# A minibinder for a putative nucleic acid-binding protein

The target is a putative nucleic acid-binding protein from Actinomycetes.

Target sequence: MGLMLDTSAVIGWVELQDAGLVRWLLEAADDGVPAIHAVTLGELERGVLEAPDEATKARRGATLRFSREELTVVPLSASAEQAHLFGVVSSAVSRKVSHNDCWITAAALEADDALVTMDHRLAEQLRSAVDGEGHLADWLAARERTLEIKYCSR

Starting binder sequence: MTQKEKKRKINFLLFVWQLLKNNREEFEDKELADKHRERLERMMEEIAKDSPELQKLVKEGVQ

Co-folded model of the target and the binder:
């Protein structure tokens, strides 16, 4: 099973070298390079532009370059499937969950990837939606699937 | 795999390798962490076996 990293996981692994992600990255070592969504590149670009000093800008720039060049980048797709899954995910979670996180989750569902995150709210909201009743749970049940959520606190 | 795909895989494995090395003290099972690093080294060497460029990348990355 492949891994889709959200923006928090990319920063945690690539920039901060957080050890909590290591076991899932080792699982991916035999498969393919982990994936990110194009919206994560957008968030990293914004972080470079908003950097308060040169040291932060350089660190964020290195994270952006590694992510763009070395990870699998899933596009923001005009496909009906990704758009439908965005609707399914965004309707199942709190409005405090960003649209970018909903796009990342939609891409993970489309690819049948596990979602790796360090965002507690996203992990909690998605686990509740998967285990509860609603459009996301129905979509998964119809396909005899689940969404694996690999959460690591900072 | 193409040369570019091999390089991407090696760079990913090097980042995991560095994560294990830099955070060794935080693991309960330090011997297991070392074993994982050694496994990653073997994987990278196999990927790089026919490419001096990639062999240099691996050697410099694990120094």
């Amino acid at each position: 099973m492949g891994l889709m990293l959200d923006t928090s996981a990319v920063i945690g692994w690539v920039e901060l070298q957080d050890a909590g992600l290591v076991r899932w990255l080792l699982e991916a070592a035999d498969d393919g390079v982990p994936a990110i969504h194009a919206v994560t590149l957008g968030e990293l670009e914004r972080g470079v532009l908003e950097a308060p000093d040169e040291a932060t800008k350089a660190r964020r720039g290195a994270t952006l370059r590694f992510s763009r060049e070395e990870l699998t980048v899933v596009p923001l797709s005009a496909s009906a499937e990704q758009a439908h899954l965005f609707g399914v995910v965004s309707s199942a979670v709190s409005r405090k969950v960003s649209h970018n996180d909903c796009w990342i989750t939609a891409a993970a569902l489309e690819a049948d990837d596990a979602l790796v995150t360090m965002d507690h709210r996203l992990a909690e909201q998605l686990r509740s939606a998967v285990d509860g009743e609603g459009h996301l749970a129905d979509w998964l049940a119809a396909r005899e699937r689940t969404l694996e959520i690999k959460y690591c606190s900072r | 795999m193409t040369q570019k795909e091999k390089k991407r895989k090696i760079n990913f494995l090097l980042f995991v390798w560095q994560l294990l090395k830099n955070n060794r003290e935080e693991f309960e099972d330090k011997e297991l962490a070392d074993k994982h690093r050694e496994r990653l080294e073997r994987m990278m060497e196999e990927i790089a076996k026919d490419s001096p460029e990639l062999q240099k990348l691996v050697k410099e990355g694990v120094q």

All structures and binding outcomes here are computed predictions, not measurements.

## L13A/L19Y

Making L13A/L19Y in the binder's first helix is predicted to destabilize the complex greatly. In the starting design, Leu13 rests against target Ala29, and Leu19 lies against target Gln17, Asp18, Ala19 and Val22. The variant cannot be placed reliably, so its contacts are unknown. Either the shorter alanine or the bulky tyrosine could be responsible, and neither is kept.

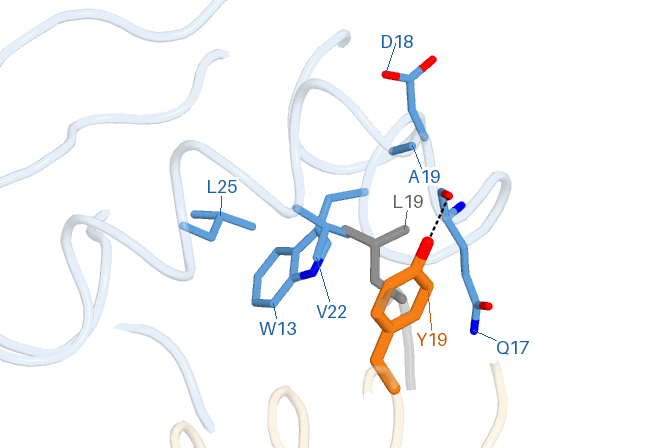
L19Y near target Trp13, Gln17, Asp18, Ala19 and Val22, with the old side chain gray, the new one orange and target residues blue. Here and below, any dashes link polar atoms that lie close in one sampled model; a bond that most other predictions lack is treated as absent in the text.

## R8Q/L20M

Predicted affinity rises with R8Q/L20M, both in the first helix. Gln8 keeps the contact Arg8 had with target Glu70 and adds a hydrogen bond to the backbone of target Glu69. Flexible Met20 retains leucine's contact with target Val22 and also reaches Leu26. Elsewhere, binder Val16 loses target Leu26, and binder Phe27 loses target Ala19. Either change could supply the gain, and together they become the best design so far.

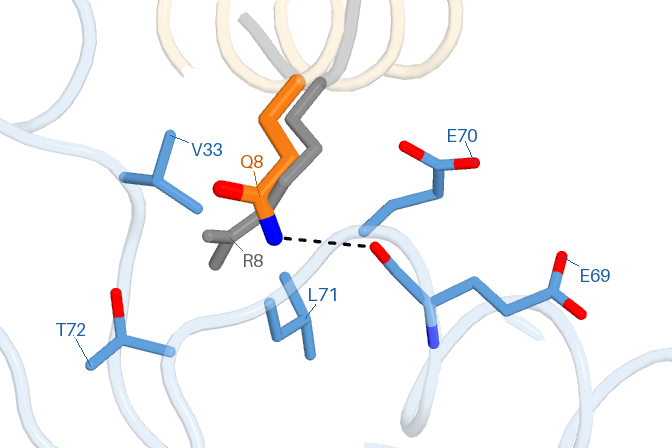
R8Q beside target Glu69, Glu70 and Leu71.

## L19Q

L19Q leaves predicted affinity about level with the best design so far. Like leucine, Gln19 touches target Gln17 and Val22, and it adds hydrogen bonding to target Trp13, including its backbone. Nearby, binder Val16 trades target Leu25 for Leu26, while binder Asn23 and Phe27 lose contact with target Ala19 and Val22, respectively. New polar bonds may just offset poorer nonpolar packing. Leu19 stays.

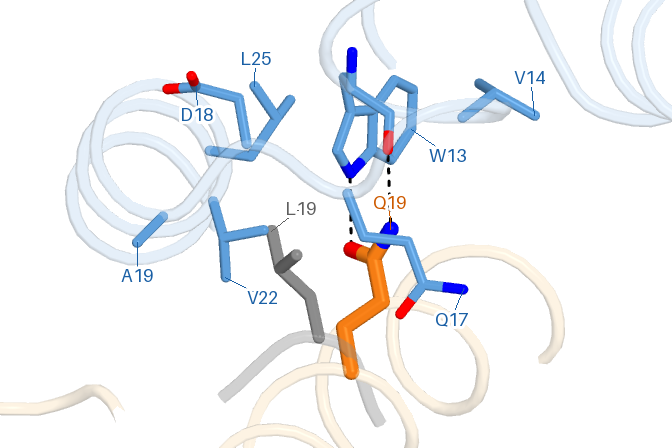
L19Q among target Trp13, Gln17 and Val22.

## F12R/H36Y

F12R/H36Y brings a large predicted loss. Phe12, on the first helix, sits among target Trp13, Leu25, Ala28 and Pro34, while His36, on the second, touches target Leu26. The variant has no dependable modelled position. Putting a charge into Phe12's nonpolar surroundings is a plausible cause, but the tyrosine's effect cannot be separated from it. Both changes are dropped.

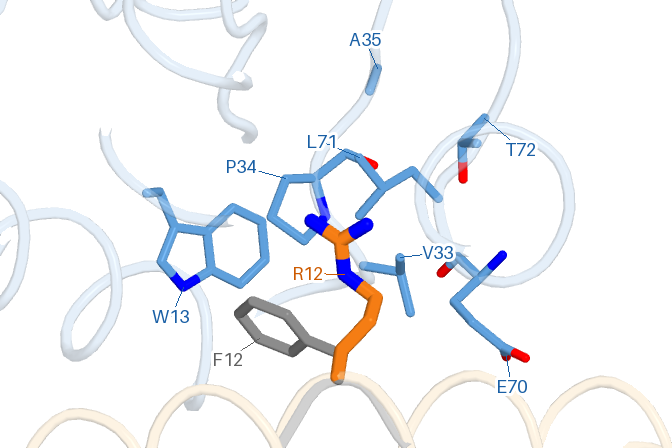
F12R, with the variant laid onto the earlier design's pose, near target Trp13, Val33 and Pro34.

## N23K

With N23K, in the first helix, predicted affinity is higher. Asn23 donates a hydrogen bond to the backbone of target Gln17 and touches Ala19, whereas Lys23 simply lies against Gln17. These contacts do not explain the gain. A positive charge may suit a target loop that also carries Asp18, though no salt bridge appears. Lys23 joins the best design so far.

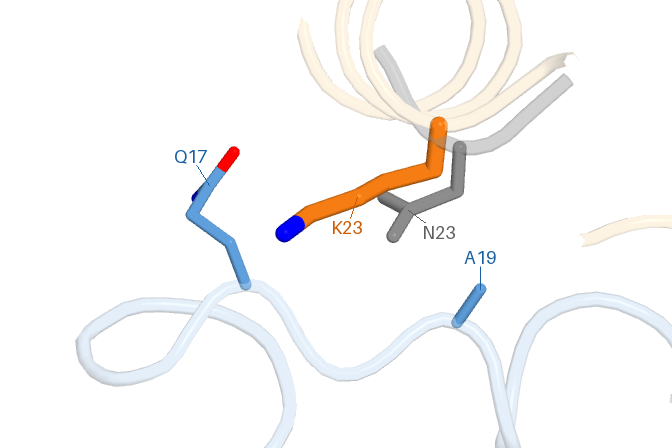
N23K beside target Gln17 and Ala19.

## L19F

Predicted affinity falls sharply with L19F. Phe19 keeps leucine's contacts with target Gln17 and Val22 and extends to Asp18 and Ala19. However, binder Val16 loses target Leu25, and binder Gln8 moves its backbone hydrogen bond from target Glu69 to Leu71. The rigid ring may be too bulky here, nudging the helix out of place despite touching more of the target. Leucine is retained.

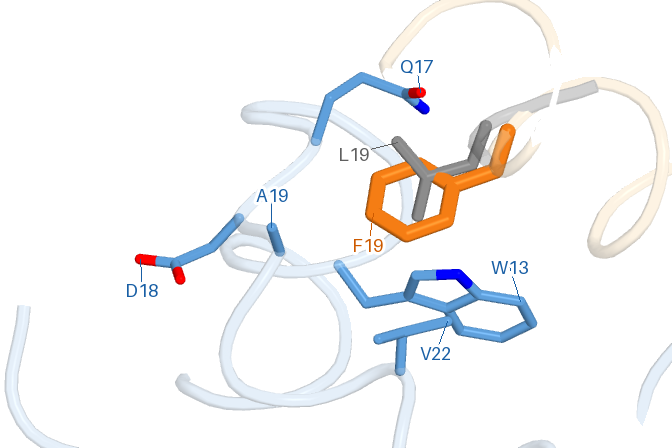
L19F against target Gln17, Asp18, Ala19 and Val22.

## K9T/F15V

The first-helix pair K9T/F15V is predicted to destabilize the complex. Lys9 forms hydrogen bonds with the backbone of target Ala29 and Asp31, while the shorter Thr9 only grazes target Val33. Val15 keeps Phe15's contacts with target Trp13 and Phe66 but no longer reaches Val14. Lost hydrogen bonding, reduced nonpolar coverage or both could account for the result, and the pair is discarded.

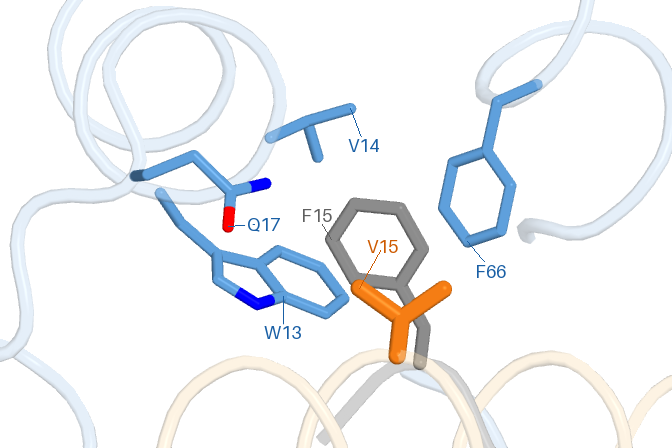
F15V near target Trp13, Val14 and Phe66.

## R39S

R39S, in the second helix, produces a large predicted loss. Arg39 forms a salt bridge with Asp30 in a target loop, whereas Ser39 makes no lasting contact with the target. Serine has neither arginine's reach nor its charge, which probably explains the cost. Arg39 remains.

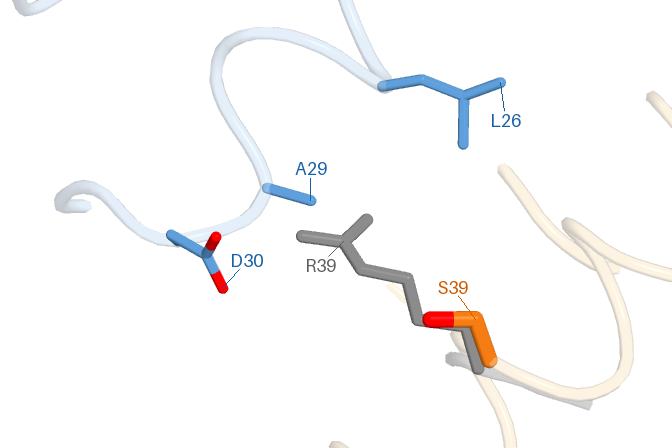
R39S near target Leu26, Ala29 and Asp30.

## Q8H/K23W

Predicted affinity is much lower for Q8H/K23W. In the best design so far, Gln8 bonds to the backbone of target Glu69, and Lys23 touches target Gln17. The variant's placement is too uncertain to describe new contacts. Both changes replace flexible polar side chains with rings, which may fit poorly, but the loss cannot be assigned to either. Neither is carried forward.

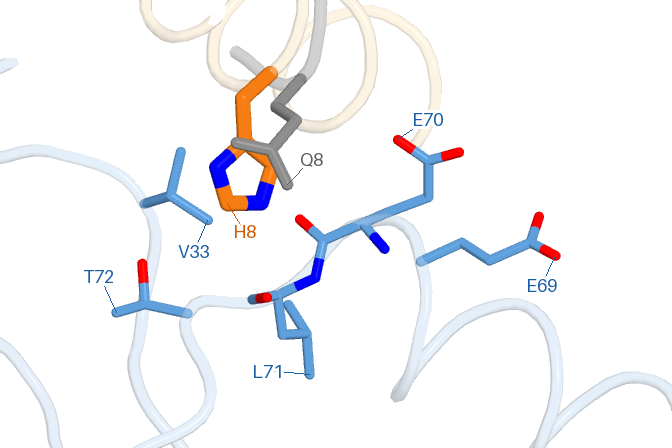
Q8H near target Glu69, Glu70 and Leu71.

## K9H/L13N

Combining K9H/L13N in the first helix gives a predicted loss. His9 preserves lysine's hydrogen bond to the backbone of target Ala29 but not the one to Asp31, and it is likely to be mostly uncharged. Polar Asn13 only brushes target Ala29, where Leu13 made nonpolar contact. Either change may loosen the hold on this end of the target helix, and both are set aside.

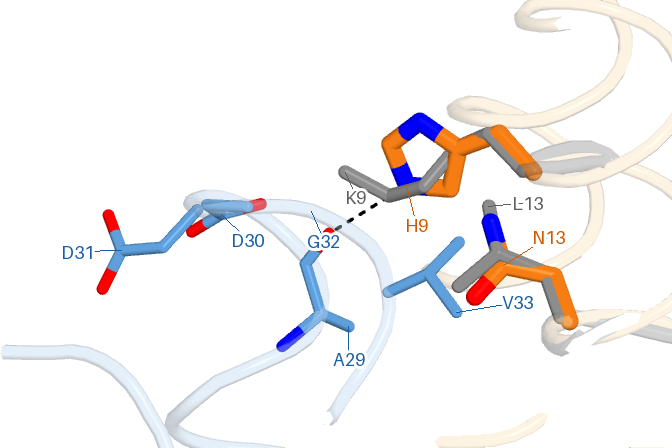
K9H/L13N beside target Ala29, Asp30, Asp31 and Val33.

## L19S

With L19S, predicted affinity decreases steeply. Ser19 still touches target Gln17 and Val22, but offers far less surface than leucine. Binder Val16 loses target Leu25, and new hydrogen bonds from binder Gln8 to the target's Leu71 backbone and from binder Asn22 to target Gln17 do not compensate. Taken with the glutamine and phenylalanine results, this suggests that position 19 needs a medium-sized side chain. Leu19 is kept.

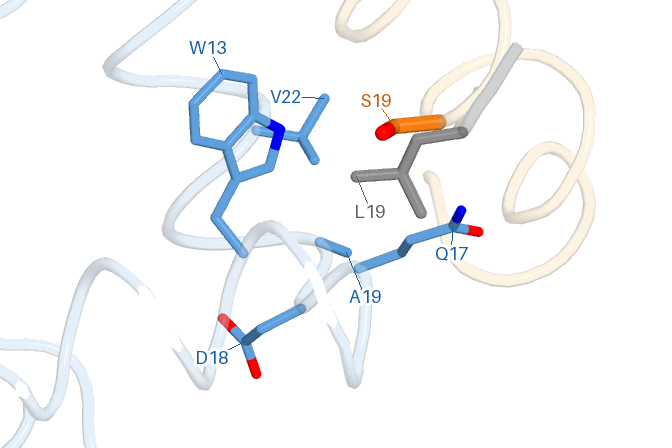
L19S near target Trp13, Gln17 and Val22.

## H36D

H36D, in the second helix, is predicted to stabilize the complex. Asp36 touches target Leu26 just as histidine does. The new interaction comes from binder Arg39, about a helical turn away, which gains a hydrogen bond to that leucine's backbone. The smaller, negatively charged aspartate may make room for the arginine or help orient it. This becomes the best design so far.

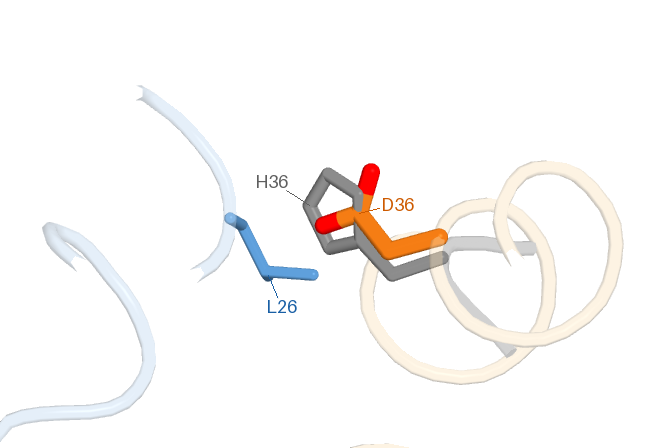
H36D beside target Leu26.

## L32Q

Predicted affinity is essentially unchanged by L32Q. Neither leucine nor glutamine at this second-helix position makes sustained contact with the target, which probably explains why a polar replacement matters so little. The best design so far keeps Leu32.

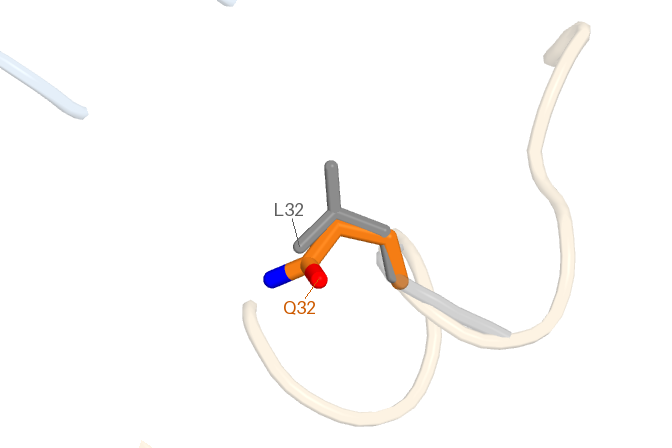
L32Q, with no target residue close enough to be drawn.

## V16A/L19R

Predicted affinity falls a long way with V16A/L19R, both in the first helix. Ala16 gives up valine's contact with target Leu25 and only skims Trp13 and Val22. Arg19 still touches target Gln17 and Val22 and adds a hydrogen bond to the Val14 backbone.

Elsewhere, binder Asp36 gains a salt bridge with target Arg23, and binder Phe27 reaches target Ala19. Against that, binder Gln8 loses its bond to target Glu69, and binder Phe12 and Lys23 lose target Val33 and Ala19, respectively. A gap at position 16, a long charged side chain at 19 or both may unsettle the helix. Neither change is kept.

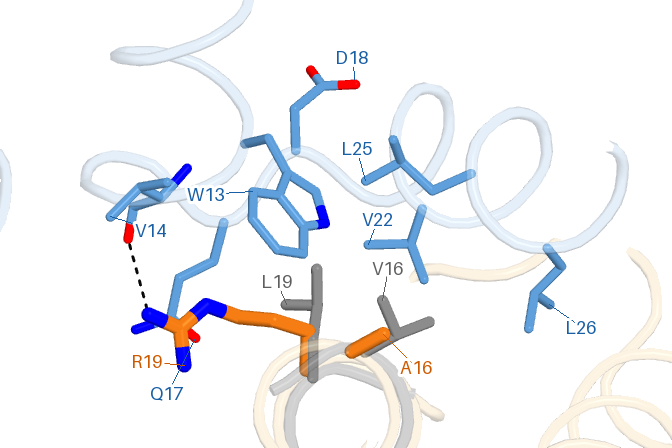
V16A/L19R among target Trp13, Val14, Gln17, Val22 and Leu25.

## K9L

K9L results in a predicted loss. In the best design so far, Lys9 bonds to the backbone of target Ala29 and lies against Val33. Leu9 touches target Gly32 and Val33, but its side chain cannot donate a hydrogen bond. Nonpolar contact seems a poor substitute for lysine's charged tip beside this acidic loop, so lysine stays.

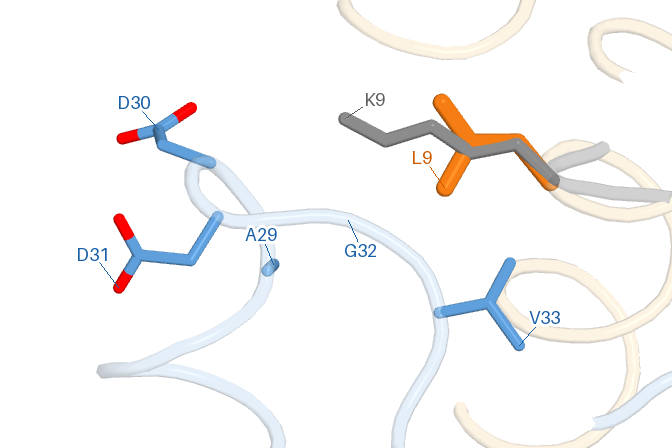
K9L near target Ala29, Gly32 and Val33.

## K9V

Predicted affinity is lower with K9V. Val9 maintains the contact with target Val33 but loses the hydrogen bond to the Ala29 backbone, and a new bond from binder Gln8 to the target's Glu70 backbone does not make up for it. As with leucine, the missing donor and charge are the likely cause. The change is dropped.

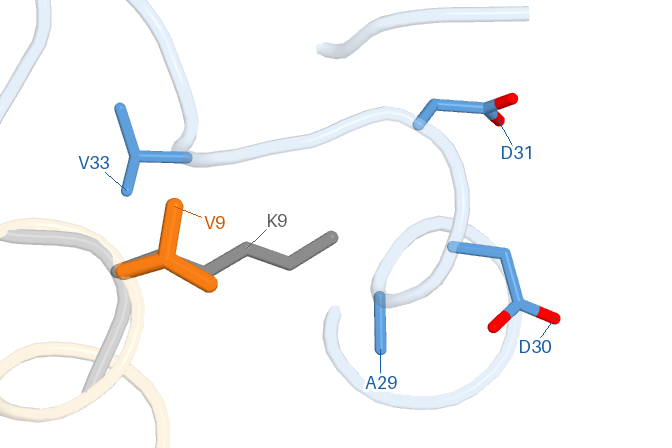
K9V near target Ala29, Asp31 and Val33.

## The final design

The best design overall carries R8Q/L20M/N23K/H36D. Its predicted affinity is much higher than that of the starting design, and its interface is modelled with confidence.

Final binder sequence: MTQKEKKQKINFLLFVWQLMKNKREEFEDKELADKDRERLERMMEEIAKDSPELQKLVKEGVQ

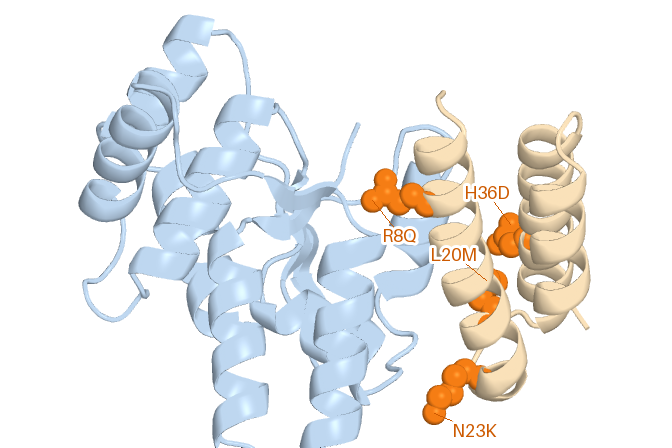
The whole final complex, with the target pale blue, the binder pale orange and side chains that differ from the start shown as orange spheres.

## What this target wants from a binder

The predictions favor a nonpolar face on the binder's first helix. Phe12 meets target Trp13, Leu25, Val33 and Pro34, and Phe15 covers target Trp13, Val14 and Phe66. Val16 touches target Leu25, while Met20 spans target Val22 and Leu26. Designs that shrink or charge positions 12, 13, 15 or 16 show predicted losses, though always with a second change present. Position 19, against target Gln17 and Val22, has clearer evidence: medium-sized leucine or glutamine suits it, while phenylalanine and serine are best avoided.

Around this face, the predictions favor flexible hydrogen-bond donors. Lys9 reaches the target's Ala29 backbone, and neither leucine nor valine replaces it adequately. Lysine is preferred to asparagine at position 23, beside target Gln17 and Ala19. Gln8 bonds to the backbone of target Glu69 and Leu71, though its predicted benefit is known only together with Met20. Asn11 bonds to target Glu70 but is untested.

On the second helix, the predictions favor Asp36 beside target Leu26 and a long, positive Arg39, which should not be cut back to serine. That arginine pairs with target Asp30 in earlier designs and bonds to the Leu26 backbone in the final one. Binder Leu40 and Met43, both untested, add contact with target Leu26 and Ala29, respectively, while position 32 lies off the interface and tolerates glutamine.